A phenylalanine on a β-strand is the landmark of this site on a putative quinol monooxygenase from Celeribacter. The binder is an 85-residue miniprotein. Every structure and outcome here is computed, and nothing rests on a binding measurement.

Target sequence: MYKFIITIDLQKDTRDMILARAPAAQKATREEPGCIAYDFYTCTDNPDRLVFVETWRDEAAHAEHMEYEHTKSFIAFHEQFHKSLTFETINIASPTD

Starting binder: HERAREALARLEREADEFLARLEATIRSGEPGTLELNLRAADGDTFDVHVNLPASEPGSPPQWGVLWMVRRALRAWLRRVRARIQ

Modelled complex:
Amino acid sequence: MYKFIITIDLQKDTRDMILARAPAAQKATREEPGCIAYDFYTCTDNPDRLVFVETWRDEAAHAEHMEYEHTKSFIAFHEQFHKSLTFETINIASPTD
Amino acid sequence: HERAREALARLEREADEFLARLEATIRSGEPGTLELNLRAADGDTFDVHVNLPASEPGSPPQWGVLWMVRRALRAWLRRVRARIQ
């Protein structure tokens, strides 16, 4: 199981434009066969921060996600407002030992 | 204006070097933590932090991470360039 936590700090007053597009991005991504979870969060005390928490079956599922037009289109939209980009990727292995 | 263009050239070089390191890390499949902190002449900043786990055997490289980081860096650098002119 593969988890992404993406933290983005934004230029002032751009959050709501991105959030307006979030329902369509969530719907399209959650329909992908390898998507386990795809959620957006706001920070309670920082209105210019978004956190994307994504859970994928494996690395291959996430690689396929990056090839969809809905993914590329959403990223192309919000990338213009970034002030910082933090990627945390976590590979959750099945317990065997 | 000449100093501003030289400062921008340094930022672009730093970004390219970071992207090359990120690409090499992704291609290797080795775990890694990479950080880039850019500061434009006008005080605007752009920060990148990437933490990559070791790739699972047989899994494709995480080229999507490189793609997103490259685009975000280049979008920020275009905004810096526009403010110089």

That phenylalanine is the target's F87. The binder's second strand pairs with the strand carrying it, while the binder's second helix lies across F87 and the neighbouring target helices. Each mutant is compared with the baseline, the best design up to that point.

## Position 48

What does V48K do in the binder's pairing strand?

Result: The mutant is far less likely to bind, by the model. V48 only grazes target L85, and with lysine no reliable pose emerges. A likely reason is that a long, charged side chain replaces a strand-friendly valine in hydrophobic surroundings. The baseline keeps V48.

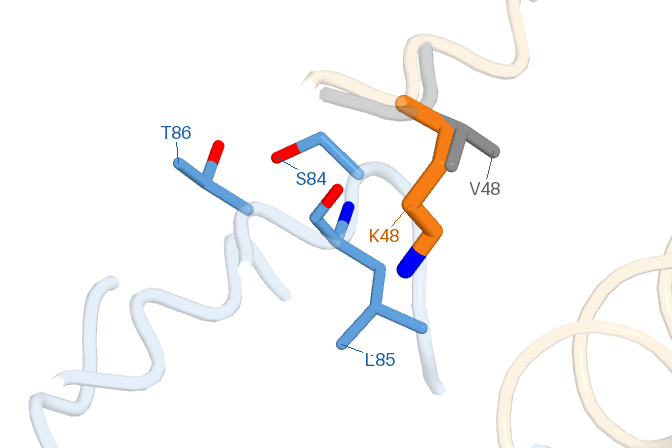
V48K laid onto the baseline's pose near target S84, L85 and T86, with the old side chain gray, the new one orange and target residues blue. The close-ups each come from a single predicted structure, whose polar contacts are dashed; some don't hold up in repeat predictions, and the text doesn't count them.

## Positions 47 and 68

How does D47N+M68V, in the strand and helix respectively, fare?

Result: Computed binding stays about level. Binder N47 keeps the aspartate's backbone hydrogen bonds to target K83 and L85, which need no particular side chain. The shorter V68 still touches target I75 and F87 but no longer reaches L85. Neither substitution is kept.

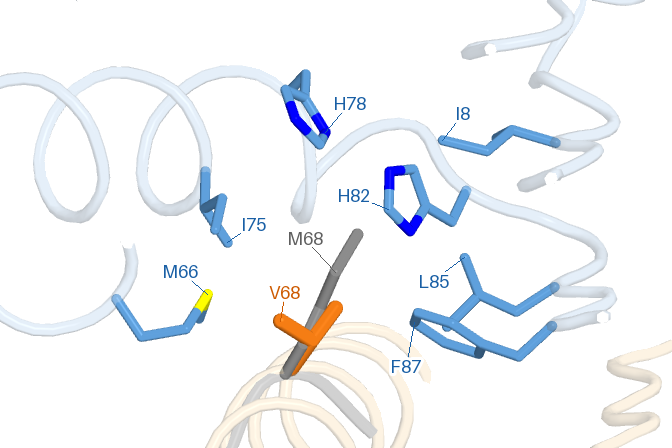
M68V with target I75, L85 and F87.

## Positions 56 and 65

What follows from E56M+V65Q, in the binder's loop and helix?

Result: Predicted binding is essentially unchanged. Binder M56 removes a negative charge near target E59 but gives up hydrogen bonds to E59 and N91. Q65 retains the valine's packing on target F4 and F87 and hydrogen-bonds to T89, while binder N51 loses bonds to E88 and T89. Gains and losses may cancel, and the baseline stands.

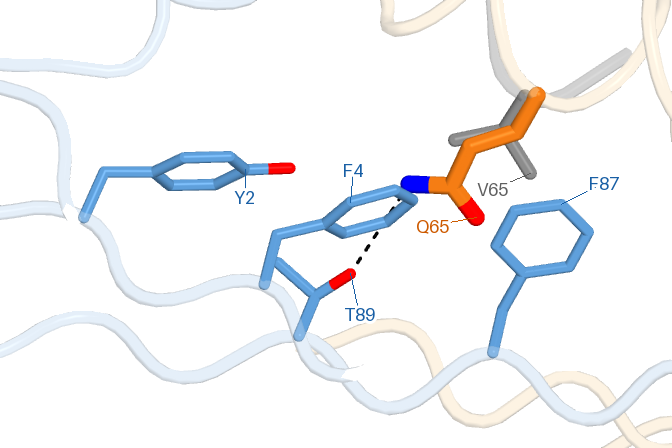
V65Q with target Y2, F4, F87 and T89.

## Positions 55 and 65

How do the rings of S55H+V65Y affect the same loop and helix?

Result: Computed binding goes down. Binder H55 hydrogen-bonds to target E59, which serine hardly touched, and Y65 adds a bond to T89 while still packing on F4 and F87. However, binder N51 loses bonds to target E88 and T89, including its backbone pairing with T89. The bulky tyrosine may loosen this end of the sheet, though histidine could contribute. Both are dropped.

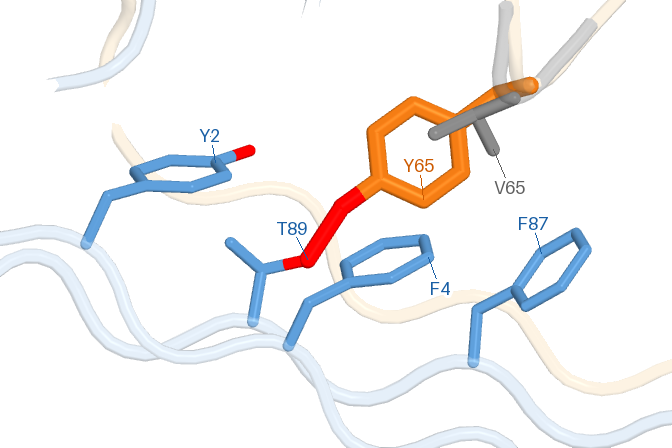
V65Y with target Y2, F4, F87 and T89.

## Position 68

What happens with M68Q alone, in the binder's helix?

Result: Predicted binding is stronger. Methionine packs on target I75, L85 and F87, whereas glutamine keeps I75 and F87. Binder N51 also loses its bond to target E88, so the contacts do not explain the gain. Glutamine may suit a partly exposed spot, offering a similar length with a polar tip. M68Q enters the baseline.

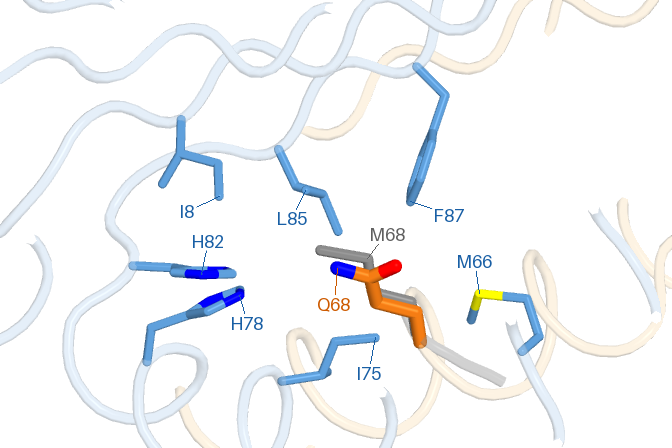
M68Q with target I75, L85 and F87.

## Positions 55 and 75

What is the effect of S55Y+A75P, in the binder's loop and helix?

Result: Computed binding falls sharply, and the model cannot place the binder with confidence. Binder S55 and A75 only brush target E59 and E79, respectively. Proline lacks the backbone NH that a helix needs, making it the likelier cause, although the tyrosine is not tested separately. Neither is retained.

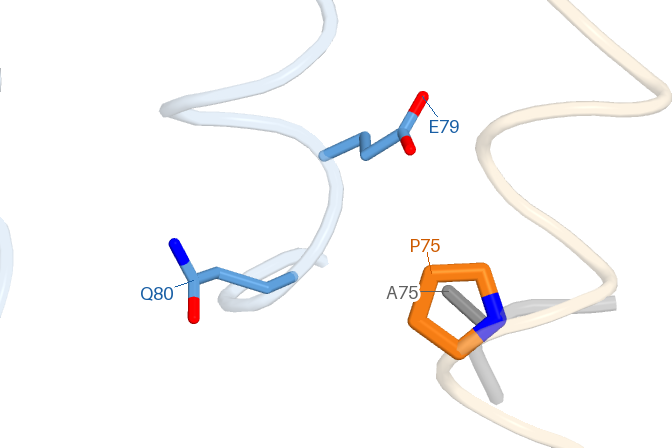
A75P laid onto the baseline's pose near target E79 and Q80.

## Position 47

Does D47T in the pairing strand make a difference?

Result: By the model, the mutant is about as likely to bind as the baseline. Both residues hydrogen-bond to target L85 through the backbone. Together with the asparagine mutant, this suggests that the negative charge is dispensable. D47 stays.

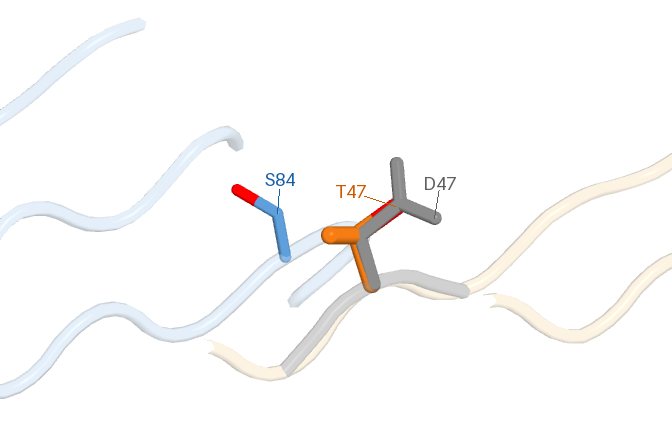
D47T beside target S84.

## Position 64

What does G64A do by adding a methyl group to the binder's helix?

Result: Predicted binding is much weaker. Glycine scarcely meets target M66, whereas alanine packs against it, and binder Q68 now does too. Alanine normally suits a helix, and the added contacts do not account for the decline. The baseline retains glycine.

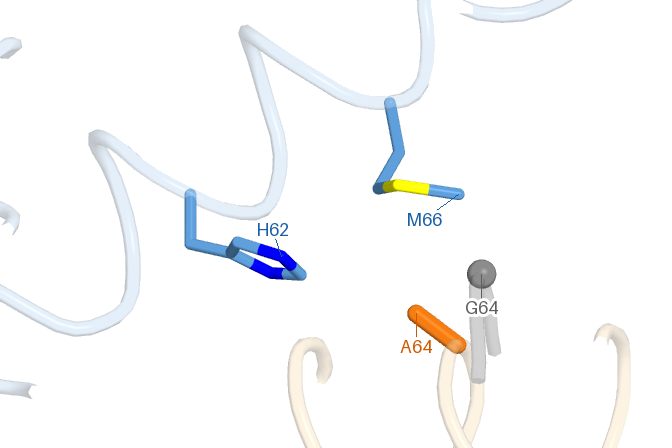
G64A with target H62 and M66.

## Positions 52 and 68

How does L52M+Q68N, in the strand and helix, compare?

Result: The model rates this mutant less likely to bind. Binder position 52 hardly touches target T89 either way. N68, shorter than glutamine, keeps target F87 but loses I75. Despite new contacts near the loop, binder V50 also leaves F87 and V65 leaves F4. Looser packing around these target rings plausibly explains the loss, and neither substitution goes forward.

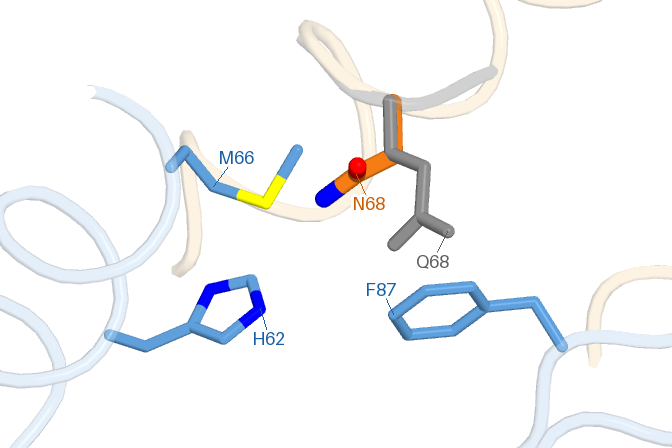
Q68N, with the baseline binder laid onto the mutant's pose, near target H62, M66 and F87.

## Positions 46 and 54

What comes of F46I+A54S, in the pairing strand and the loop after it?

Result: There is a large drop in computed binding. Binder F46 rests against target H82 and K83, while isoleucine only skims K83. S54 gains a backbone hydrogen bond to target N91. Losing the broad aromatic face is the more plausible cause, though the pair is not separated. Both are discarded.

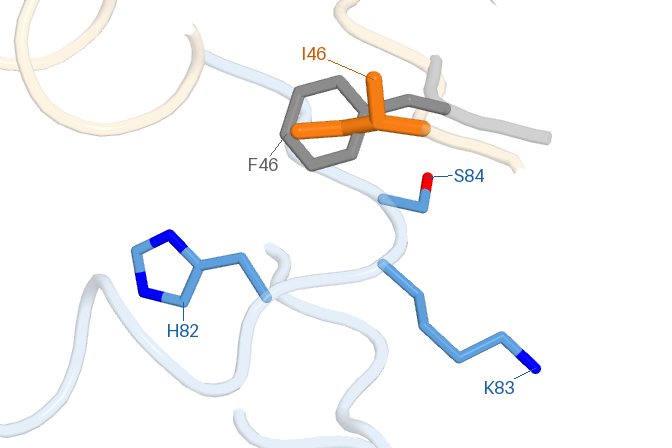
F46I with target H82, K83 and S84.

## Positions 68 and 71

How does the helix respond to Q68Y+R71I?

Result: Predicted binding becomes far weaker. Binder Y68 extends the glutamine's contacts with target I75 and F87 to M66, H78, H82 and L85. I71 still packs on target E79 but cannot form the arginine's salt bridge. The lost charge pair, an overly bulky ring, or both may outweigh the extra packing. The baseline keeps Q68 and R71.

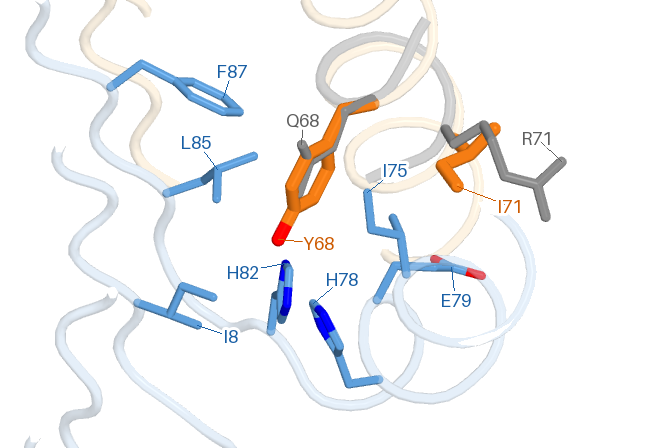
Q68Y+R71I with target I75, H78, E79, H82, L85 and F87.

## Position 52

What does L52Q change at the end of the pairing strand?

Result: Computed binding hardly moves. Leucine and glutamine both make only marginal contact with target T89, although binder N51 loses a backbone bond to it. The side chain at 52 seems to contribute little to the interface, and leucine remains.

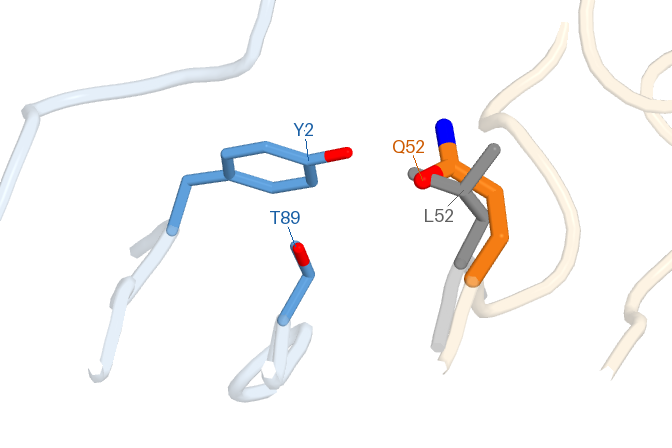
L52Q with target Y2 and T89.

## Positions 61 and 65

What happens with P61S+V65I, near the start of the binder's helix?

Result: Computed binding goes up. Binder P61 has no consistent target contact, but serine packs on target E59 and H62 and hydrogen-bonds to H62. I65 keeps the valine's contacts with target F4 and F87, and its extra carbon may fit those rings more snugly. Either could be responsible, and both join the baseline.

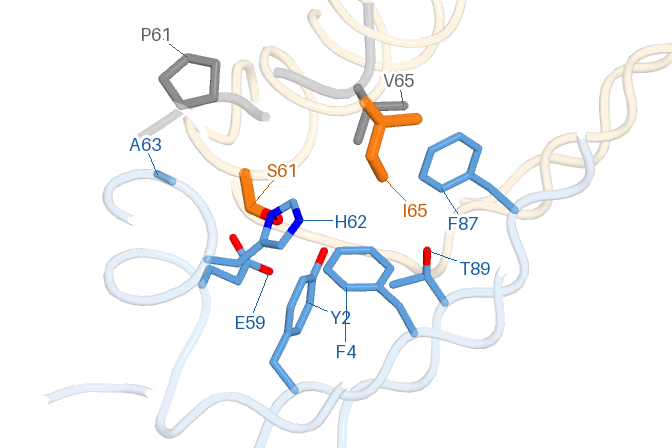
P61S+V65I with target F4, E59, H62 and F87.

## Positions 51 and 79

How does N51F+R79Q, in the strand and helix, turn out?

Result: Predicted binding is much the same. Binder F51 keeps the backbone pairing with target F87, pairs with T89 and packs on T86 and E88. Q79 retains the arginine's bond to the backbone of target Q80 but trades the bond to H82 for one to Q11. These exchanges may balance out, and neither substitution is adopted.

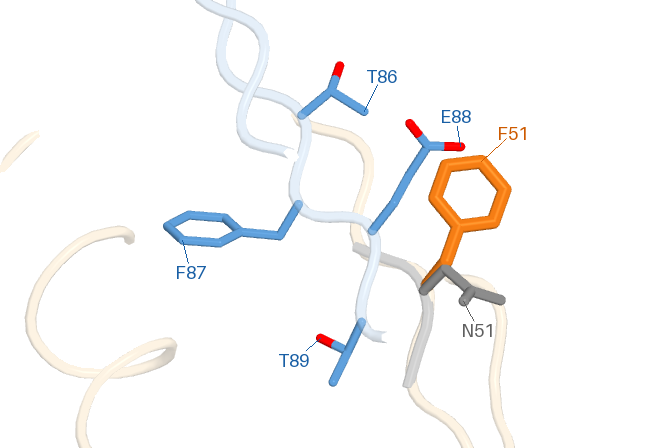
N51F with target T86, F87, E88 and T89.

## Positions 53 and 64

What is the outcome of P53A+G64S, in the loop and helix?

Result: This mutant is more likely to bind, by the model. Binder P53 packs on target T89 and N91, whereas A53 makes a backbone hydrogen bond to T89, and A54 gains one to N91. Removing proline frees a backbone NH, which may help extend the pairing. Binder S64 packs on target M66, and S61 gains a bond to Y2.

Alanine at 64 also contacts M66 yet fares poorly, so that contact alone is an unlikely explanation. The hydroxyl, P53A or the altered baseline may make the difference. Both substitutions are carried forward.

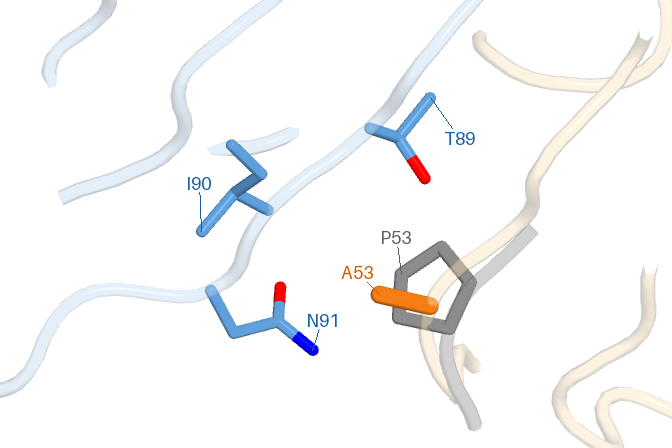
P53A with target T89, I90 and N91.

## Positions 61 and 68

What does S61A+Q68M do in the helix?

Result: Computed binding goes down steeply. Binder A61 packs on target Y2, E59 and H62 but lacks the hydroxyl that bonds to Y2 and H62. M68 adds target F4 to the glutamine's contacts with M66, I75 and F87. Both substitutions may hurt, since polar bonds are lost and glutamine has already outperformed methionine on its own. Neither is kept.

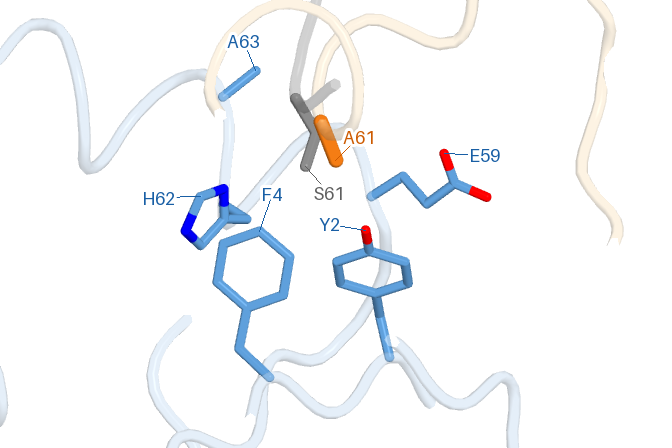
S61A with target Y2, E59 and H62.

## The design and its target

The best design carries P53A+P61S+G64S+V65I+Q68M's reverse, M68Q, as its only differences from the start. Its predicted binding is far stronger, and its interface is modelled with confidence.

Final binder: HERAREALARLEREADEFLARLEATIRSGEPGTLELNLRAADGDTFDVHVNLAASEPGSPSQWSILWQVRRALRAWLRRVRARIQ

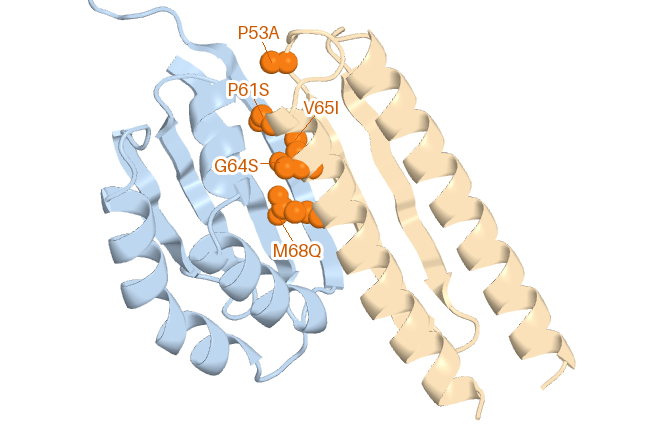
The final complex, with the target pale blue, the binder pale orange and side chains that differ from the start as orange spheres.

The predictions favor a binder strand that pairs with target K83 through T89 by its backbone, followed by a loop that bonds to T89 and N91. Binder positions 47, 51 and 52 tolerate other side chains. Valine at 48 is preferred to lysine, and an aromatic ring at 46 appears valuable against target H82 and K83.

On the helix, the predictions favor modest hydrophobic side chains, with I65 against target F4 and F87 and V69 against F87. Polar residues flank them: S61 bonds to target Y2 and H62, Q68 lies over M66, I75 and F87, and R71 pairs with E79. Of these, only Q68 is supported by a single substitution. Serine at 64 is favored only in combination with alanine at 53.

The clearest things to avoid are lysine at 48 and alanine at 64. Mutants with proline in mid-helix, tyrosine at 65 or 68, or asparagine at 68 also have weaker predicted binding, though each carries a second change. Extra contacts alone are a poor guide to what the model favors here.